# Reading a nanobody interface with a Selenomonas DUF1659 protein

The target is a DUF1659 domain-containing protein from Selenomonas, possibly a single domain of it: MRVNQTTNLRIACVTGYDYDKEVCRNINLKVNPDASDEDLLFAANTIAGLQAFPVHSIDRYDNCDLTE

The starting nanobody, numbered sequentially rather than by an antibody scheme, is: QVQLVESGGGLVQPGGSLRLSCVASGFTDSPLIAHYMGWFRQAPGKEREGLSRILLYRDAITSYSDSVKGRFTISRDNAKNTVYLQMNSLKPEDTAVYYCARSRRARLGPEYWNYWGQGTQVTVSS

The predicted pose of the binder on its target:
């Protein structure tokens, strides 16, 4: 059984390069676990437009504990 | 449908110059997401090698392989969805098929690139 569900929205922004590899800084938000992917993408794109760096990725992380 | 089309290849004498163009069409990616276009080449019997790439964002951050640094220049015209490779001081060793490519990754290894043009032949010969 899944319990203690949490959800994080991560926006990875490209802030520089180590040779040709991207160096990123993440914007991490603890969000409502019931939020849809569509709503999270809308929010992430809005946040992306308010900051100076190009976005490398937008990711959703759902975590939980398992119990009997 | 996404497409990359190279042009500008041909025959040129050693020491000469040539400018390649690559027109991108059908890409609908957000302008806020980092994307790269790059130039690669493949001579007969050799592996495809990365030459240069450019970030498709406000700042046009570029990178060059050591083999072409100082001789080749990558540039872009965002209004035309076009990337260029200016090749100066051409040598017979530069003879190859030149490919335009597009990726979400900045690294020049061919394995990191997802979209490819058909290629344009460049021949450097007397």
């Amino acid at each position: 059984m899944r319990v203690n569900q949490t959800t994080n929205l991560r926006i990875a922004c490209v802030t520089g390069y180590d040779y040709d590899k991207e160096v990123c800084r993440n914007i991490n938000l603890k969000v409502n676990p019931d939020a849809s992917d569509e709503d999270l993408l809308f929010a992430a794109n809005t946040i992306a437009g308010l900051q100076a760096f190009p976005v490398h990725s937008i990711d959703r992380y759902d975590n939980c504990d398992l119990t009997e | 449908q996404v497409q990359l089309v190279e042009s500008g290849g041909g025959l040129v004498q050693p020491g000469g110059s040539l400018r390649l163009s690559c027109v991108a069409s059908g890409f609908t990616d957000s302008p806020l997401i980092a994307h790269y276009m790059g130039w690669f080449r493949q001579a007969p019997g050799k592996e495809r090698e990365g030459l240069s790439r450019i970030l498709l964002y406000r700042d046009a951050i570029t990178s060059y392989s050591d083999s072409v640094k100082g001789r080749f220049t990558i540039s872009r015209d965002n209004a035309k969805n076009t990337v260029y490779l200016q090749m100066n001081s051409l040598k017979p060793e530069d003879t190859a098929v030149y490919y335009c490519a597009r990726s979400r990754r900045a690294r020049l290894g061919p394995e990191y690139w997802n979209y490819w043009g058909q290629g344009t032949q460049v021949t450097v010969s007397s």

All structures and binding effects described here are computed predictions, and none has been measured.

## CDR2 and CDR3 against the target's loops

What does R58F do to binding? Essentially nothing is predicted to change, so the starting design remains the parent, the best design so far. In CDR2, the binder's R58 only grazes target A52, whereas F58 rests on target P54. Aromatic rings sit well against proline, but binder A34 loses its own hold on P54, and binder Y57 gives up its hydrogen bond to the target's A52 backbone and its contact with F53. Gain and losses may cancel.

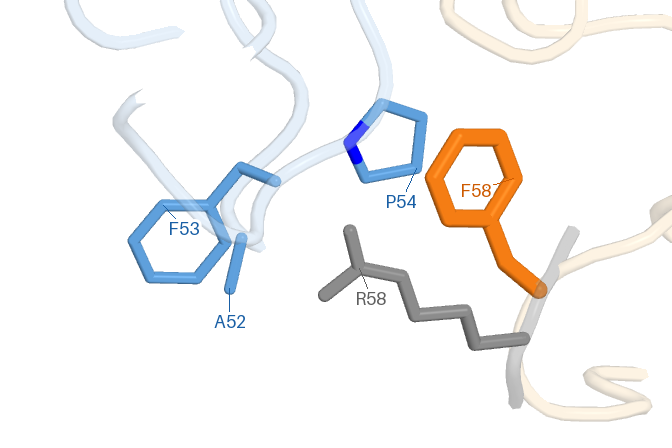
R58F beside target A52, F53 and P54, with the old side chain gray, the new one orange and target residues blue. The close-ups each come from a single predicted structure, whose polar contacts are dashed; the text counts only contacts that most of the models share.

Would A106F make a stronger or a weaker candidate? Neither, by prediction, and the parent stays. In CDR3, A106 lies against target Y17 and E22 and hydrogen-bonds to E22 through its backbone. Phenylalanine keeps all this and adds packing and a backbone hydrogen bond with target K21, while target D20 gains a salt bridge to binder R53 and contact with binder L108. The contacts do not explain why these additions bring no benefit.

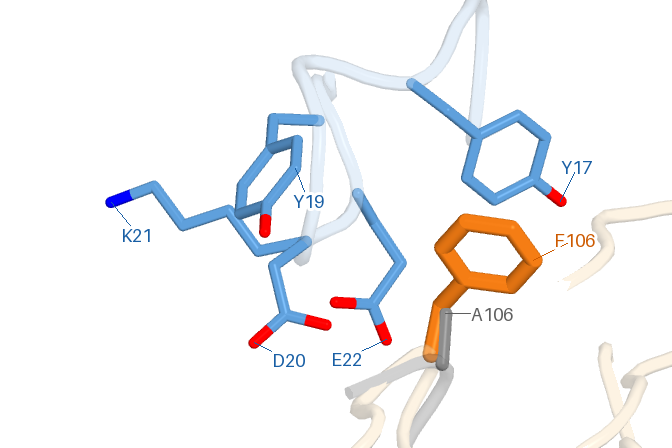
A106F with target Y17, Y19, D20, K21 and E22.

Can you tell whether R107Q gives the target a stronger partner? It is modelled as an equivalent one and is not kept. Glutamine still leans on target D20 and K21, and it removes a positive charge from beside the positive K21. However, this CDR3 position loses its backbone hydrogen bond with D20, which may offset any relief from repulsion.

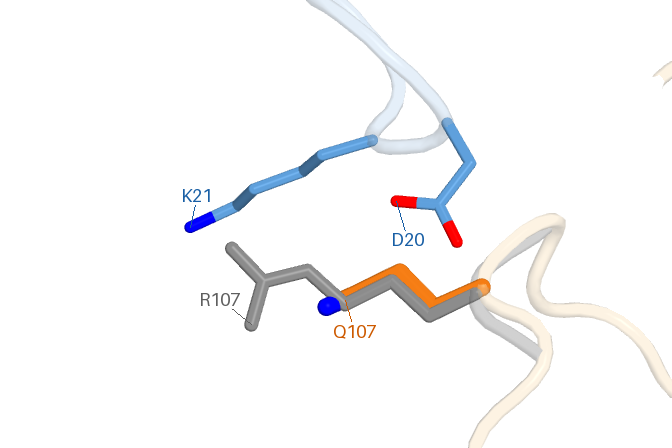
R107Q with target D20 and K21.

## All three CDRs around target P54 and D20

Do A34L and R58Y together bring about stronger binding? No, predicted binding weakens, and both are dropped. In the parent, A34 of CDR1 sits against target P54 and pairs its backbone with target V55, while binder R58 hardly reaches target A52. The variant cannot be placed reliably, so its contacts are unknown. Leucine might crowd the backbone pairing, but its effect cannot be separated from the tyrosine's.

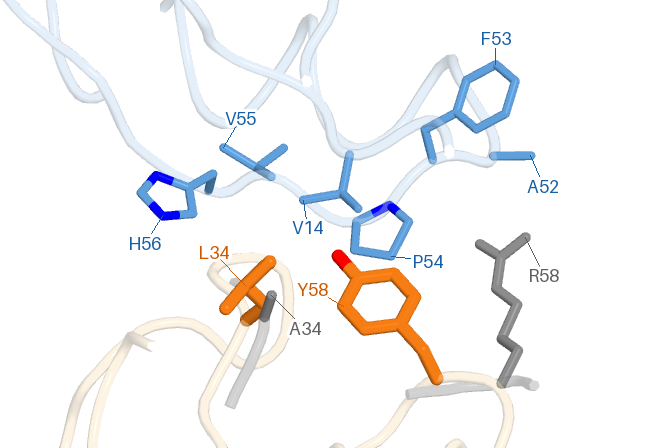
A34L and R58Y with target V14 and the stretch from A52 to H56.

Is there cause for concern in combining R58E with R107Y? Yes, binding is predicted to become much worse, and the parent stands. The pair replaces an arginine at the edge of target A52 and another lying along target D20 and K21, and no dependable model of the complex emerges. Each arginine has already been replaced without cost, so the trouble presumably lies in these particular replacements or their combined shift toward negative charge.

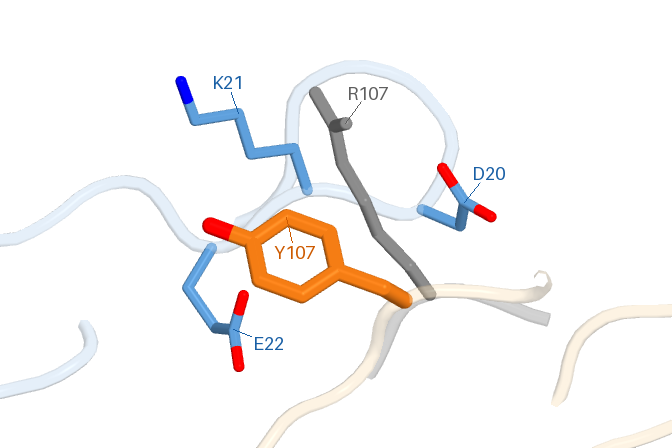
R107Y, overlaid on the parent's pose, with target D20, K21 and E22.

How do L32Y and Y57F affect binding? The prediction is about level, so neither is adopted here. In CDR1, Y32 does what leucine did, covering A48 and G49 on the target's helix and pairing its backbone with V55. In CDR2, F57 still meets target F53 and P54 but loses the packing and hydrogen bond with A52. Elsewhere, binder S30 bonds to target N45, binder I33 reaches target I58, and binder A34 leaves P54, in what looks like an even trade.

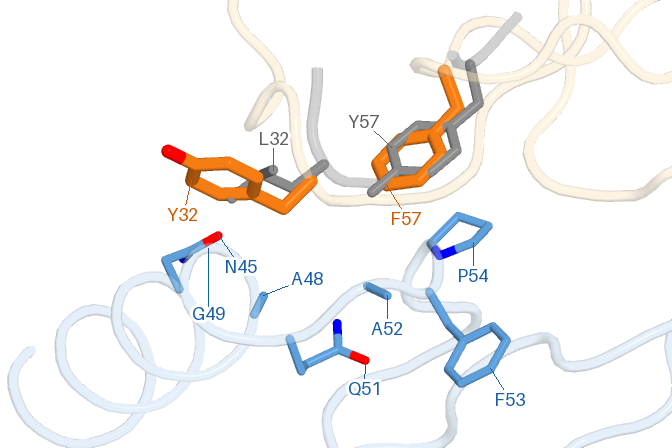
L32Y and Y57F with target N45, A48, G49, A52, F53 and P54.

## The middle of CDR2 and the base of CDR3

Is the L55A variant a stronger or a weaker candidate? Weaker, the prediction suggests, and it is set aside. The binder's L55, in CDR2, only brushes target Y17 and P54, and the alanine variant has no trustworthy placement. Since this change comes alone, the leucine appears to matter more than its contacts imply, perhaps by filling space between those target residues or supporting its own loop.

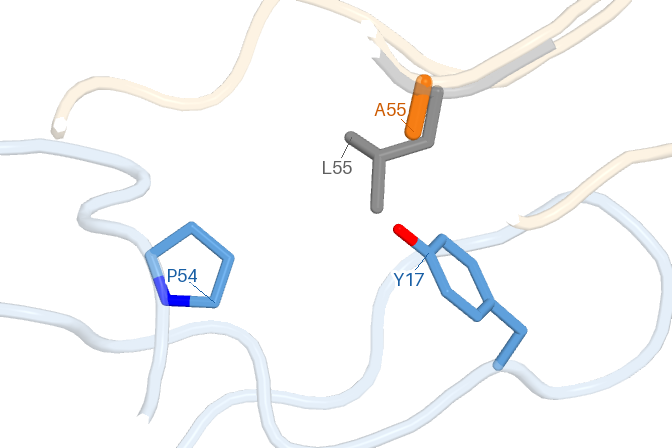
L55A with target Y17 and P54.

Would you expect L55Y with R104N to give the target a stronger partner? The computed partner is far weaker, and the parent remains. Tyrosine puts a larger, more polar group where L55 skirts target Y17 and P54. In CDR3, asparagine is much shorter than R104, which hydrogen-bonds to the backbone of target H56. Crowding or lost reach could be responsible, but the modelled complex is too uncertain to say.

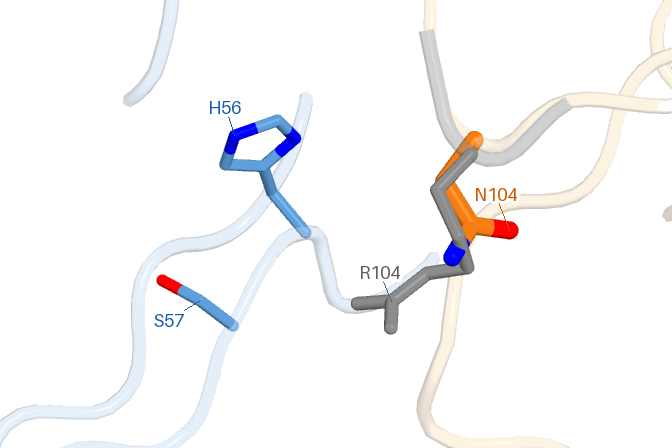
R104N, overlaid on the parent's pose, with target H56 and S57.

Does pairing Y57R with R104Q strengthen binding? No, predicted binding falls sharply, and the pair is discarded. It removes the binder ring that lies over target A52, F53 and P54, along with the arginine that reaches the target's H56 backbone. No reliable structure shows what the replacements do. The earlier variant with F57 holds level, so the ring may matter more than its hydroxyl, though R104Q could equally explain this loss.

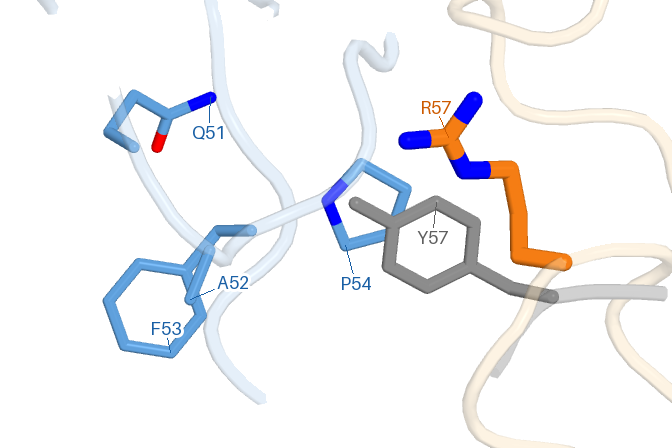
Y57R with target Q51, A52, F53 and P54.

## The helix at target N45 and the strand at Y17

Is there cause for concern in combining S30N with R58F? No, binding is predicted to improve, and this variant becomes the parent. In CDR1, S30 has no lasting target contact, but N30 hydrogen-bonds to N45 on the target's helix, an amide meeting an amide. Binder Y36 also gains a bond to target E22. F58 settles on target P54, with the same losses at binder A34 and Y57 as before. Because R58F alone is neutral, S30N seems to make the difference, although it may need F58 alongside it.

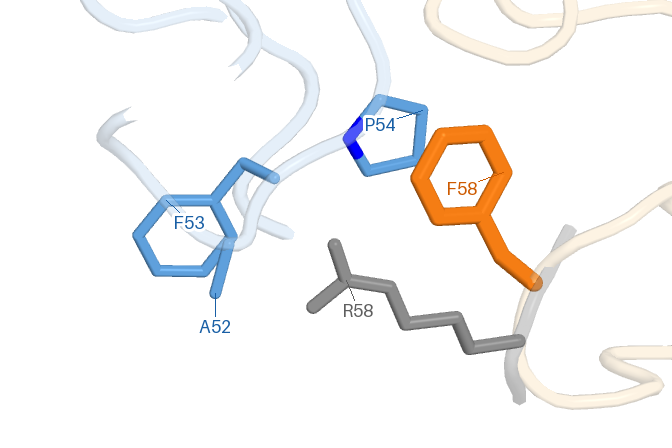
R58F with target A52, F53 and P54.

What does I61K do to binding? It improves predicted binding and is carried into the parent. Like isoleucine, lysine at this CDR2 position lies against target Y17. Around it, binder R53 now meets Y17, binder F58 reaches target F53, and framework S63 touches target D20, although binder Y36 and R104 lose their hydrogen bonds to target E22 and H56, respectively. Lysine may suit the site by laying its carbon chain on the ring while leaving its charge in water.

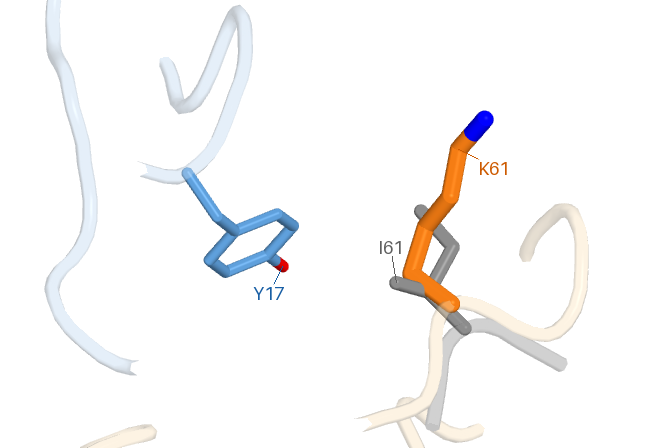
I61K with target Y17.

Would R104L with A106G make a stronger or a weaker candidate? Much weaker, by prediction, so the parent is unchanged. In that parent, R104 only skims target E22 and H56, while A106 nestles against target Y17 and E22. Leucine removes a charge, and glycine removes a methyl group and allows more backbone motion. Either could unsettle CDR3, but there is no credible bound structure to check this against.

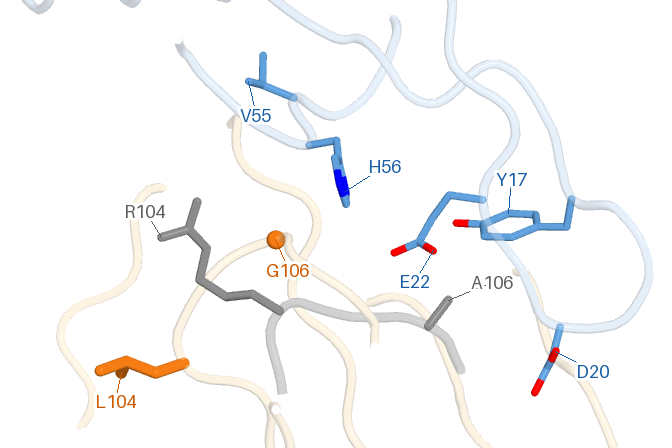
A106G and R104L, overlaid on the parent's pose, with target Y17, D20, E22, V55 and H56.

## CDR1 between the target's helix and V55

Can you tell whether L32Y and I33Y give the target a stronger partner? They are predicted to, and the pair joins the parent. Y32 preserves leucine's contacts with target A48, G49 and V55. Where I33 touched only V55, Y33 spans target N45, V55 and I58 and hydrogen-bonds to N45, which binder N30 no longer does. Binder Y36 also bonds to and presses on target E22, and binder R104 bonds to the V55 backbone. Y33's ring and hydroxyl seem well matched to this partly greasy, partly polar patch, though neither change is tested alone.

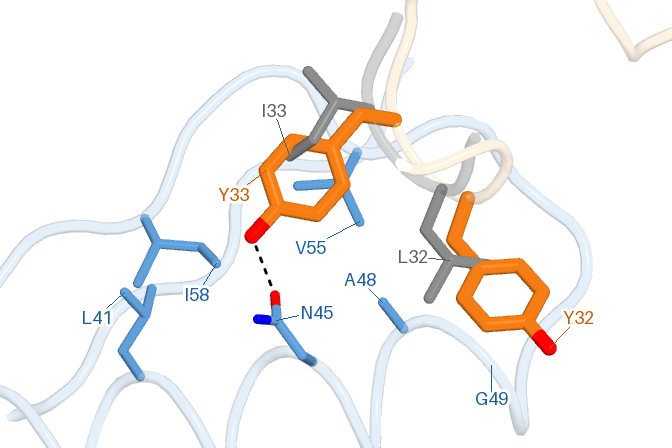
L32Y and I33Y with target L41, N45, A48, G49, V55 and I58.

Do Y32W and R104L bring about stronger binding? No, modelled binding is far weaker, and neither is kept. W32 retains the contacts with target A48 and G49 and the backbone pairing with V55. L104 cannot make arginine's side-chain hydrogen bonds to the backbone of target V55 and H56, and it hardly reaches E22 and H56. That loss points toward R104L, without excluding a cost from the bulkier tryptophan.

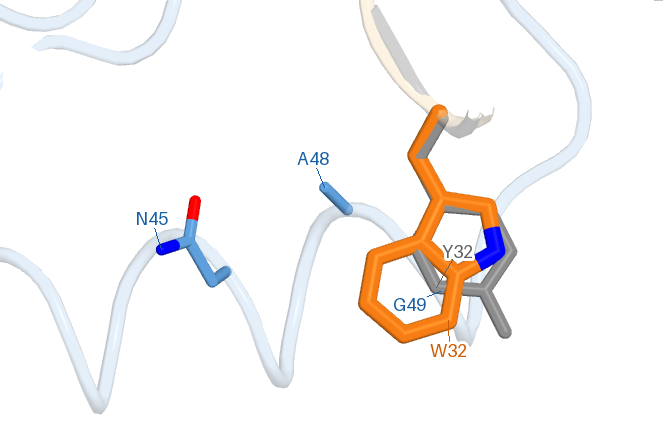
Y32W with target N45, A48 and G49.

## The surroundings of target Y17, N45 and P54

Is there cause for concern in combining R53L with A106Y? Yes, binding is expected to worsen, so the parent stays. In CDR2, R53 rests on target Y17, but L53 finds no consistent contact. Y106 spreads over target Y17, D20, K21 and E22, yet loses alanine's backbone hydrogen bond to E22. Binder Y36 stops packing against Y17, and binder S63 and R107 come away from D20. The larger ring's contacts apparently fail to make up for this disturbed network.

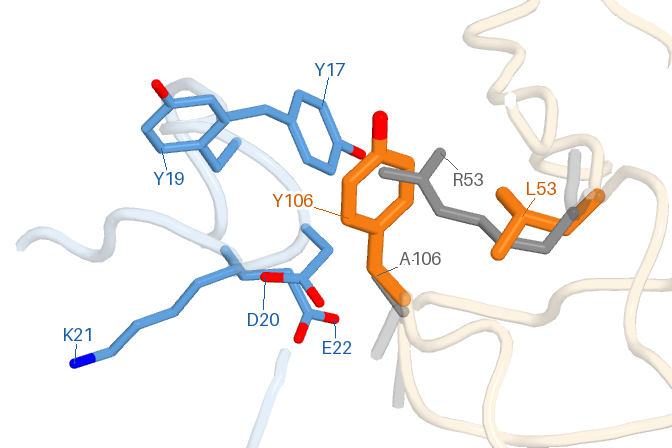
A106Y and R53L with target Y17, Y19, D20, K21 and E22.

How does N30Y affect binding? It impairs predicted binding and is dropped. Binder N30 now only grazes target N45, and tyrosine makes no stable contact in its place. Further along CDR1, Y36 loses both its hydrogen bond and its packing with target E22, which suggests that position 30 influences how the loop sits.

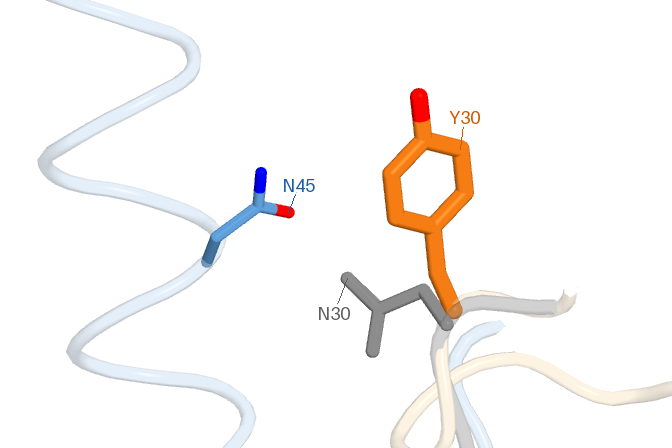
N30Y with target N45.

Would R53L with F58I be a stronger or a weaker candidate? Far weaker, according to the prediction, and the parent is retained. This time L53 keeps arginine's contact with target Y17, but the isoleucine at binder position 58 loses phenylalanine's hold on target F53 and P54. Binder A34, L55 and Y57 close in on P54, while binder Y36 loses its hydrogen bond to Y17, and S63 and R107 again leave target D20. Both R53L variants lose those D20 contacts, hinting that the arginine helps organize this side, though the missing ring may contribute too.

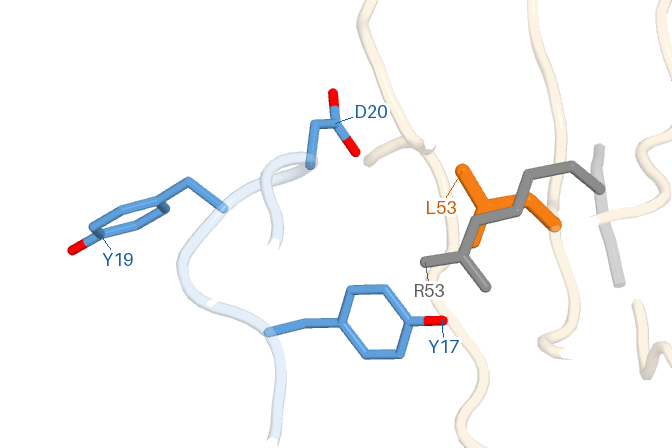
R53L with target Y17, Y19 and D20.

## The interface as a whole

The best design in the series carries S30N, L32Y, I33Y, R58F and I61K. Its predicted binding is far better than the starting design's, and its interface is modelled with moderate confidence.

Its sequence is: QVQLVESGGGLVQPGGSLRLSCVASGFTDNPYYAHYMGWFRQAPGKEREGLSRILLYFDAKTSYSDSVKGRFTISRDNAKNTVYLQMNSLKPEDTAVYYCARSRRARLGPEYWNYWGQGTQVTVSS

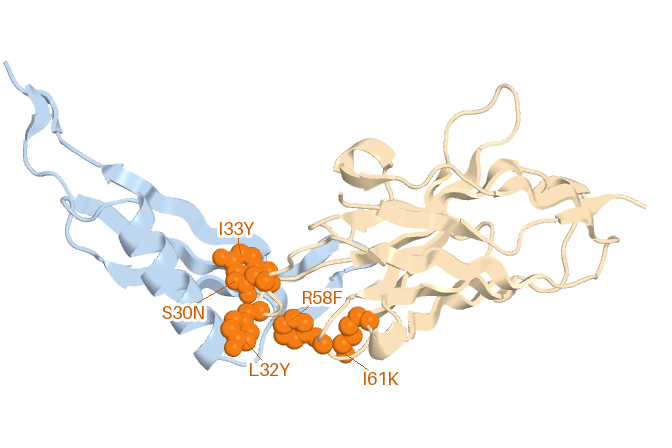
The whole final complex, with the target pale blue, the binder pale orange and side chains that differ from the start as orange spheres.

Along the target's helix and V55, the predictions favor a CDR1 that pairs its backbone with V55 at binder positions 32 and 34. Leucine or tyrosine at 32 covers target A48 and G49, and tyrosine at 33 joins hydrophobic packing to a hydrogen bond with target N45. Asparagine is preferred to tyrosine at 30, and a small alanine is the safer choice at 34.

At target F53 and P54, they favor phenylalanine at binder position 58, with leucine retained at 55 and an aromatic ring at 57. From target Y17 to E22, they favor side chains that combine packing with polarity, namely binder Y36, R53 and K61, supported by backbone hydrogen bonds from CDR3. On the starting design, position 106 accepts phenylalanine and 107 accepts glutamine, neither with any gain.

The clearest changes to avoid are L55A and N30Y, each of which lowers predicted binding alone, even though the original residue scarcely touches the target. The predictions also favor keeping binder R104, whose long side chain reaches the backbone of target V55 and H56. Every variant that replaces it fares far worse, and both that replace R53 lose ground, although a second change always shares the possible blame.